The starting design was a nanobody directed at an Arm DNA-binding domain-containing protein from Gammaproteobacteria.

Target: MMLLTELGIRRAKPKSSVYSLKDGKELSLRIEPRGGKLWHFRFYWQGKQQRISLGNYPDVGLLQARQRRDDARTLIANGIN

Starting design: QVQLQESGGGLVQAGGSLRLSCAASGITFPPILMAWYRQTPGKQRERIAIIFFNGATLYVDSVKGRFTISRDDAKNTMYLQMNSLIPEDTAVYYCNLALREGGKIRHFWGRGTQVTVSS

A model of the two together, with the target as the first chain:
Amino acid sequence: MMLLTELGIRRAKPKSSVYSLKDGKELSLRIEPRGGKLWHFRFYWQGKQQRISLGNYPDVGLLQARQRRDDARTLIANGIN
Amino acid sequence: QVQLQESGGGLVQAGGSLRLSCAASGITFPPILMAWYRQTPGKQRERIAIIFFNGATLYVDSVKGRFTISRDDAKNTMYLQMNSLIPEDTAVYYCNLALREGGKIRHFWGRGTQVTVSS
């Protein structure tokens, strides 16, 4: 599985249905039919799969999305007393 | 210096509602994440609600649908709207925020506010 590149993201075209490009198990870019590109982070929390938005491409670029994914992973995993 | 102050706690009858506030001072940019925790005597502090910088939220099952976390970055304040309260919700409620400073994530805590739900 290849990691995403900025060029690959810019070249990704909308299709008739939504699809996603993966940058590792937990970060993906959701490509909507109308052309929106949305960063998503998937994880398990309390035994259930969760998904949160990390922002929209291109306002949030690949490096920034990766930073947000890493921060979210750390904060969720290290739930603090 | 970052300081957090909870308010809005108190005594309420079962079925009632309360709104908690957490005012933050001494911060220069919005937190990555803010959260509400609660603690009953003899138990570990439990994280019950999370709100991220972009407004995304997570809740533990025991409060999902009854509690709503929100944030107002202009006021540096986080809220917890608590509806349909039950005696099991009785606890000290703490606010927590996480900031990125110099490549590290740092956590800050409020002093807590007591919520008591009578049957």

Every structure and binding outcome described here was computed, not measured. Residues are numbered sequentially along each chain, not by an antibody scheme.

The nanobody lay across a helix and neighbouring strands of the target. Its Ile32, Leu33, Ala98 and Ile105 gathered around the target's helical Leu75, while its Arg100 formed a salt bridge with target Asp71. On the strands, CDR2 residues Ile50, Phe52 and Leu58 covered a hydrophobic patch made of the target's Phe43, Trp45 and Ile52.

## Design 1

With Ile32Gly and Arg100Tyr applied, predicted binding was greatly reduced, and no reliable pose emerged. In the starting design, Ile32 had rested on target Asp71 and Leu75, and Arg100 had paired with that aspartate. Glycine has no side chain and tyrosine no positive charge, so either loss could have been responsible. Both changes were discarded.

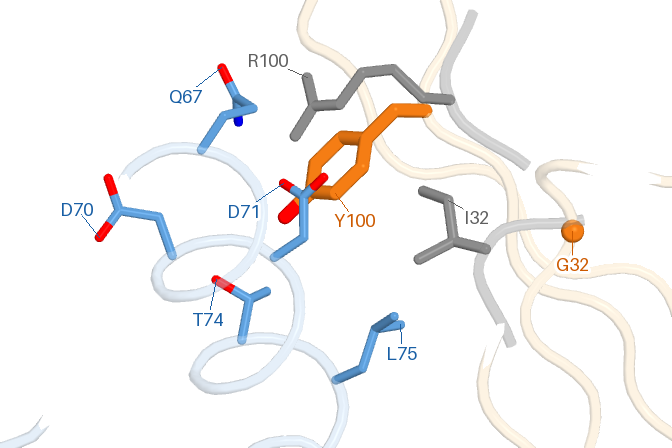
Arg100Tyr and Ile32Gly laid onto the starting pose near target Asp71 and Leu75, with old side chains gray, new ones orange and target residues blue. In every panel, a dashed line is a polar contact in that particular model; the text counts only contacts that most of the models share.

## Design 2

Introducing His107Glu gave tighter predicted binding. This CDR3 residue traded contact with the target's loop residue Ile80 for contact with Leu75. Elsewhere, binder Phe53 reached target Leu54 and binder Arg100 reached target Gln67. Glutamate is no natural partner for leucine, so the benefit may have come from a small resettling of the interface. This became the working design.

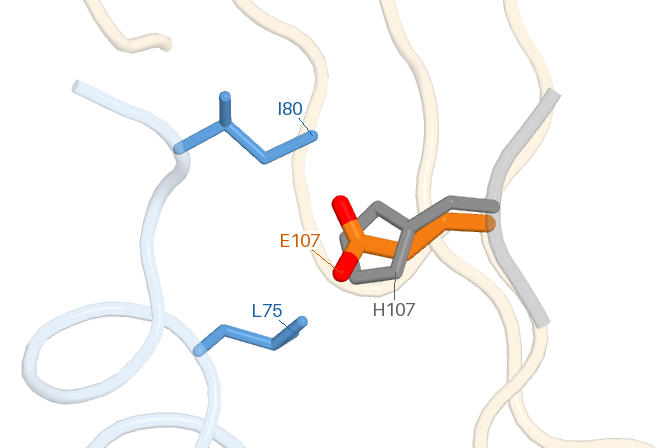
His107Glu beside target Leu75 and Ile80.

## Design 3

What Phe53Met and Arg100Leu produced was far weaker predicted binding, with no dependable placement on the target. Phe53 had lain against target Leu54 and Arg68, and Arg100 against Gln67 and Asp71. Leucine cannot form a salt bridge, making Arg100 a suspect again, though the missing ring at position 53 could also have mattered. The working design stood.

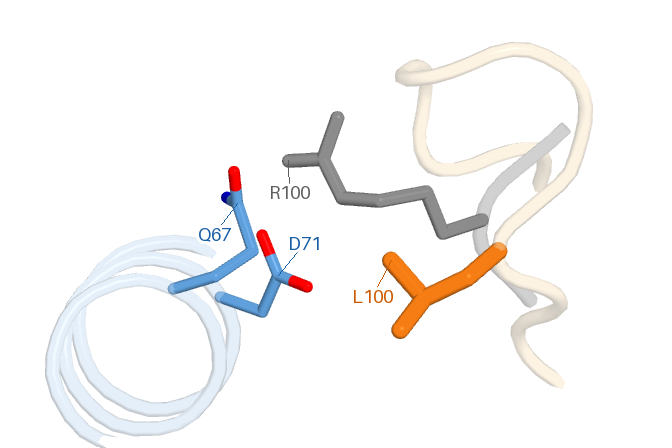
Arg100Leu laid onto the earlier pose, with target Gln67 and Asp71.

## Design 4

When Asn54Asp and Ala56Thr were introduced in CDR2, the models showed much tighter binding. Asp54 kept the hydrogen bond to the backbone of target Ser53 and added packing against that serine and Ile52. Thr56, like the alanine before it, touched target Ile52. Binder Phe52 gained target Phe43, while binder Ile32 moved from Asp71 and Leu75 to Arg68.

A carboxylate is a strong hydrogen-bond acceptor and threonine offers more surface than alanine, so either could have seated the loop more snugly. Both were carried forward.

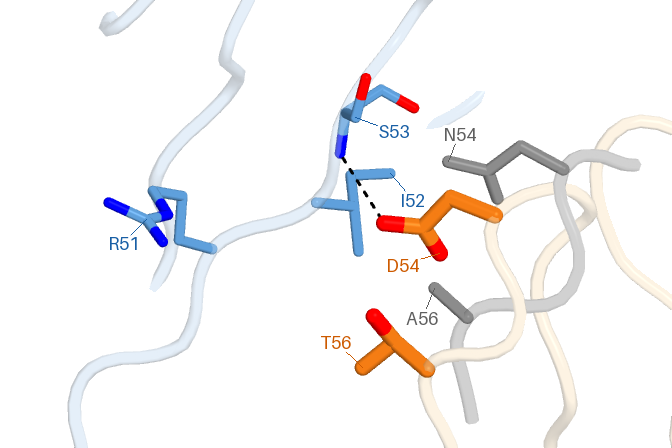
Asn54Asp and Ala56Thr against target Arg51, Ile52 and Ser53.

## Design 5

With Phe52Leu, Thr56Asn and Leu58Ala applied, modelled binding was sharply reduced. Leu52 lost the phenylalanine's reach to target Ile76. Ala58 kept target Trp45 but let go of Phe43 and Gln50, and binder Ile50 came off Trp45. Asn56 still touched target Ile52. The smaller side chains probably left the hydrophobic patch poorly covered, and nothing was kept.

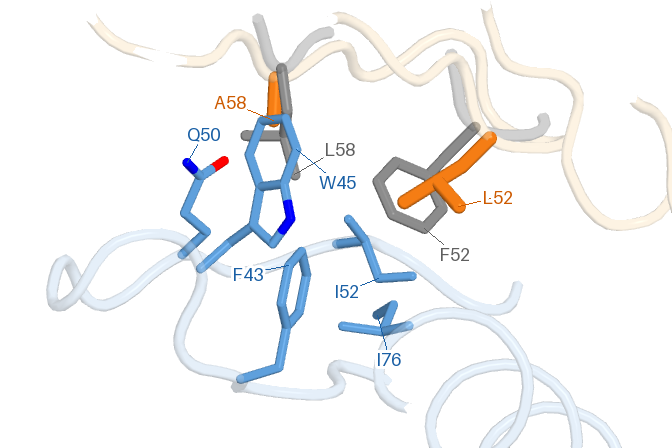
Phe52Leu and Leu58Ala over target Phe43, Trp45, Gln50, Ile52 and Ile76.

## Design 6

Phe53Asp, Ala98Arg and Ile105Leu together produced far weaker predicted binding. Asp53 gave up target Leu54 and Arg68 and only grazed Ser53. Arg98 put a long, charged side chain against target Leu75, where a small nonpolar one had been, plausibly a poor match. Leu105 extended its position's contacts from target Asp71 to Thr74 and Leu75, but the set was dropped.

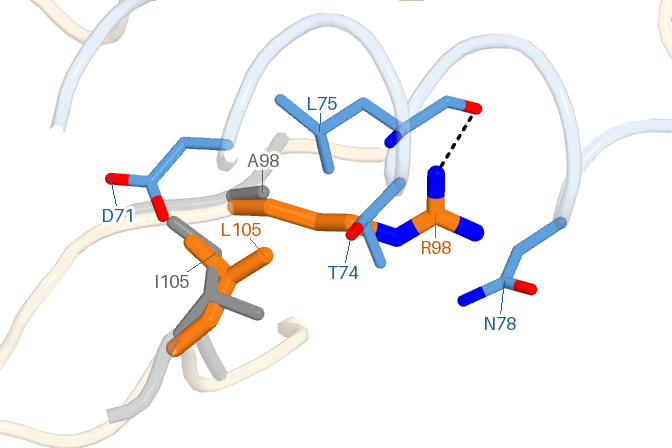
Ile105Leu and Ala98Arg with target Asp71, Thr74, Leu75 and Asn78.

## Design 7

Introducing Phe29Glu, Thr56Lys and Ile105Leu left predicted binding about steady. Position 29, in CDR1, had no lasting target contact in either form. Lys56 kept target Ile52, reached Arg51 and hydrogen-bonded to Gln50, and Leu105 again spread along the helix. Binder Ile32 and Phe53 both lost target Arg68, so gains and losses may have cancelled. The working design was unchanged.

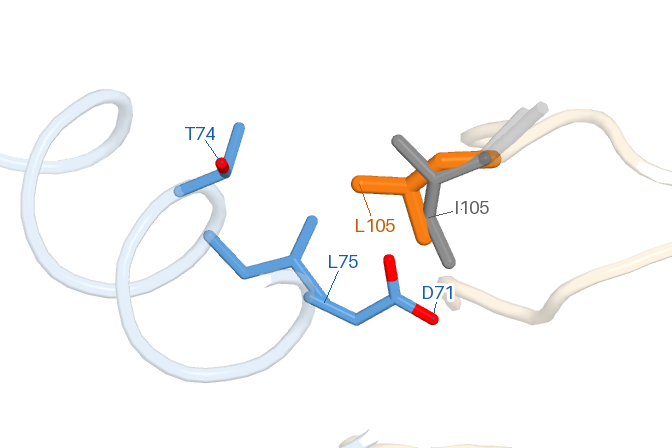
Ile105Leu against target Asp71, Thr74 and Leu75.

## Design 8

With Pro30Ser, Asp54Asn and Glu107Gln applied, binding was predicted to fall steeply. Asn54 retained the hydrogen bond to target Ser53 but lost the surrounding packing, and binder Phe52 slipped off target Phe43. Position 30 stayed clear of the target, while Gln107 touched Leu75, which Glu107 had by now left. The reversal of earlier gains pointed toward Asp54, although two charges and a rigid proline went at once. None was adopted.

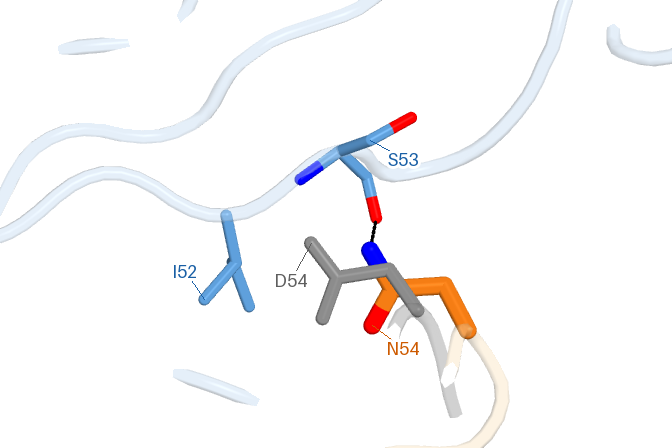
Asp54Asn beside target Ile52 and Ser53.

## Design 9

What Asp54Gln produced on its own was much weaker predicted binding. The longer, neutral side chain lay along target Ser53, Leu54 and Gly55, losing both Ile52 and the backbone hydrogen bond. Binder Phe52 again left target Phe43. This single change showed that position 54 mattered in the models, probably because a short, charged acceptor fitted the strand edge. Asp54 stayed.

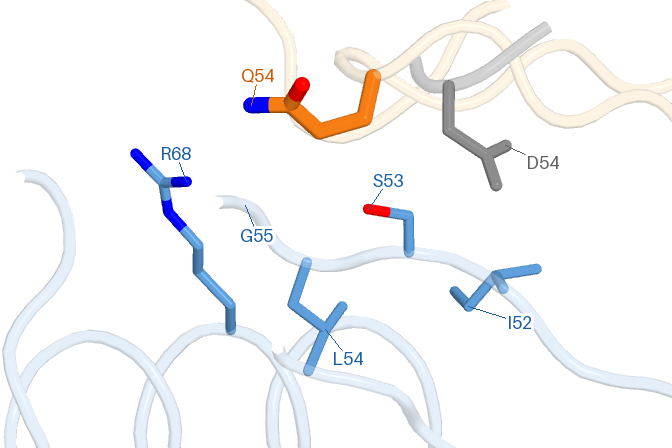
Asp54Gln among target Ile52, Ser53, Leu54, Gly55 and Arg68.

## Design 10

Introducing Asp54Met, Ile105His and Glu107Tyr gave far looser predicted binding. Met54 touched target Ser53 and Leu54 but made no hydrogen bond. In CDR3, His105 hydrogen-bonded to target Asp71 and reached Thr74 and Leu75, and Tyr107 also met Leu75. These additions apparently could not make up for losing the binder's aspartate, and all three changes were set aside.

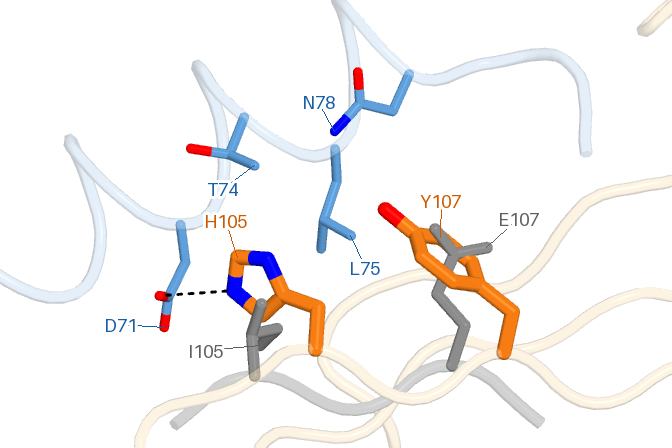
Ile105His and Glu107Tyr with target Asp71, Thr74, Leu75 and Asn78.

## Design 11

With Phe52Gln, Ala98Phe and Arg100Leu applied, predicted binding was greatly reduced and the pose became uncertain. Polar glutamine replaced the ring that had spanned target Phe43, Ile52 and Ile76. A bulky ring replaced the alanine beside target Leu75, and the salt bridge to Asp71 was no longer possible. Any of these could have been damaging, and none was retained.

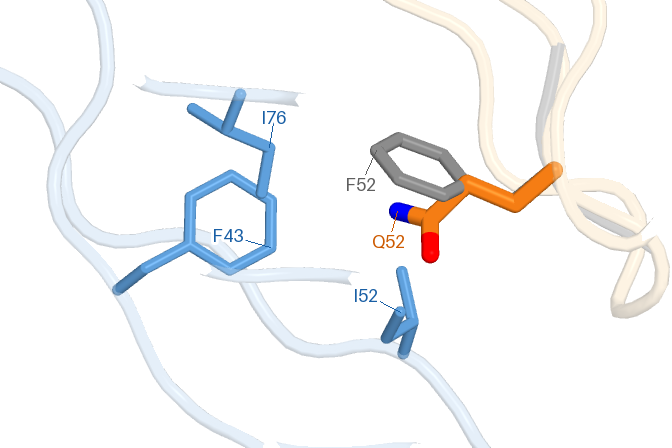
Phe52Gln laid onto the earlier pose, with target Phe43, Ile52 and Ile76.

## Design 12

Phe53Glu produced essentially unaltered predicted binding. The ring's contacts with target Leu54 and Arg68 disappeared, and the glutamate found no stable partner, not even that arginine. The ring therefore seemed dispensable, which shifted suspicion in designs 3 and 6 toward the accompanying changes. With nothing gained, the working design kept Phe53.

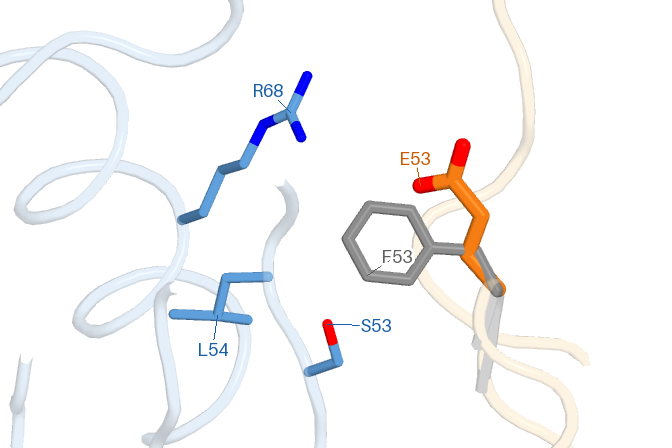
Phe53Glu near target Ser53, Leu54 and Arg68.

## Design 13

When Ile50Phe, Phe52Leu and Leu58Phe were introduced, the models showed far looser binding. Phe50 added target Ile76 to its position's contact with Trp45, and Phe58 added target Ile52. Leu52, however, lost target Phe43 and Ile76, keeping only Ile52. All three side chains remained hydrophobic, suggesting that the patch needed the right shapes in the right places. The changes were rejected.

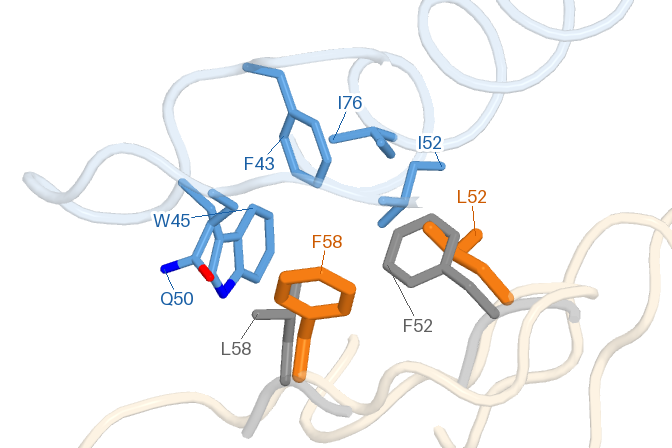
Leu58Phe and Phe52Leu over target Phe43, Trp45, Gln50, Ile52 and Ile76.

## Design 14

With Phe52Lys, Leu58Tyr and Ala98Phe applied, expected binding dropped sharply, and no trustworthy pose was found. Lysine brought a charge to the position that had faced target Phe43, Ile52 and Ile76. The two new rings may also have crowded target Trp45 and Leu75, where leucine and alanine had fitted. The working design remained in place.

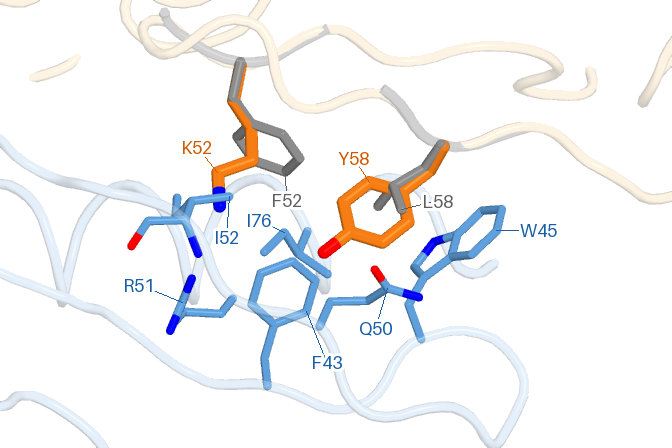
Phe52Lys and Leu58Tyr laid onto the earlier pose, with target Phe43, Trp45, Gln50, Arg51, Ile52 and Ile76.

## Design 15

What Phe53Ala and Gly102Arg produced was roughly unchanged predicted binding. Ala53 lost target Leu54 and Arg68, again suggesting that the ring contributed little. Position 102, in CDR3, made no lasting contact as glycine or arginine. Binder Ile32 returned from target Arg68 to Asp71 and Leu75, a shift seen in both steady and weakened designs and so a poor guide. Neither change was kept.

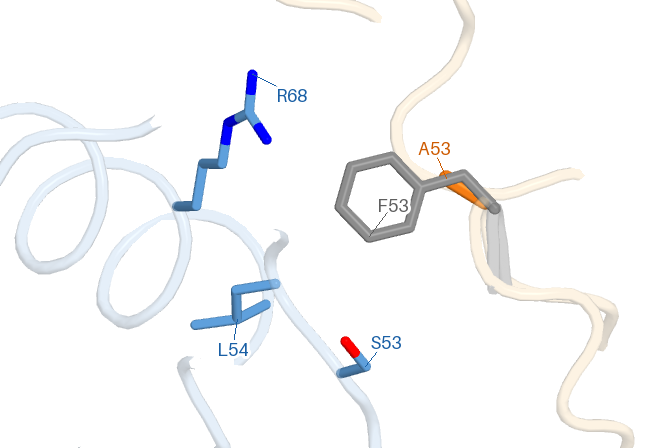
Phe53Ala near target Ser53, Leu54 and Arg68.

## Design 16

Introducing Glu101Leu, Gly102Arg and Ile105Leu gave tighter predicted binding. Leu105 lay along target Asp71, Thr74 and Leu75, where isoleucine had touched only Asp71. Positions 101 and 102 had no consistent target contact before or after. Since Leu105 and Arg102 had each appeared in designs that gained nothing, the contacts did not fully explain the result, and the loop's shape or charge may have contributed. All three were carried forward.

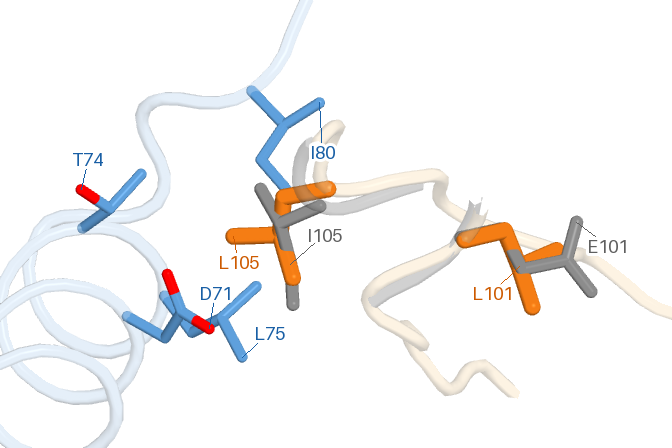
Ile105Leu and Glu101Leu with target Asp71, Thr74, Leu75 and Ile80.

## The resulting design

Design 16 was the best overall, with a confidently modelled interface and far stronger predicted binding than the start. It carried Asn54Asp, Ala56Thr, Glu101Leu, Gly102Arg, Ile105Leu and His107Glu.

Final design: QVQLQESGGGLVQAGGSLRLSCAASGITFPPILMAWYRQTPGKQRERIAIIFFDGTTLYVDSVKGRFTISRDDAKNTMYLQMNSLIPEDTAVYYCNLALRLRGKLREFWGRGTQVTVSS

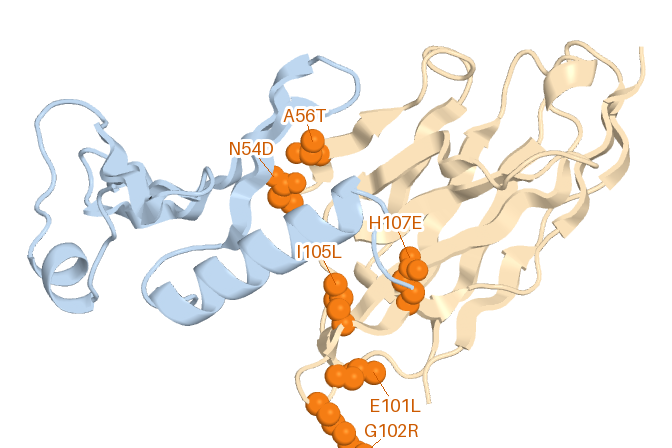
The whole final complex, with the target pale blue, the binder pale orange and side chains that differ from the start as orange spheres.

## What this target wants

On the strands, the predictions favored closely fitted hydrophobic cover for target Phe43, Trp45 and Ile52: an aromatic at binder position 52, flanked by aliphatic Ile50 and Leu58. They also favored a short, acidic Asp54 bonded to the backbone of target Ser53, the preference best supported by a single change.

On the helix, they favored a positive Arg100 opposite target Asp71, and a small Ala98 and aliphatic Leu33 and Leu105 around target Leu75. Glutamate was preferred to histidine at binder position 107, for reasons the contacts left unclear, while position 53 tolerated glutamate or alanine.

The changes to avoid, by these predictions, were longer neutral side chains at binder position 54, loss of the ring at 52, bulk at 98 and loss of the charge at 100. The last three were only tried alongside other changes, so their individual costs remained uncertain.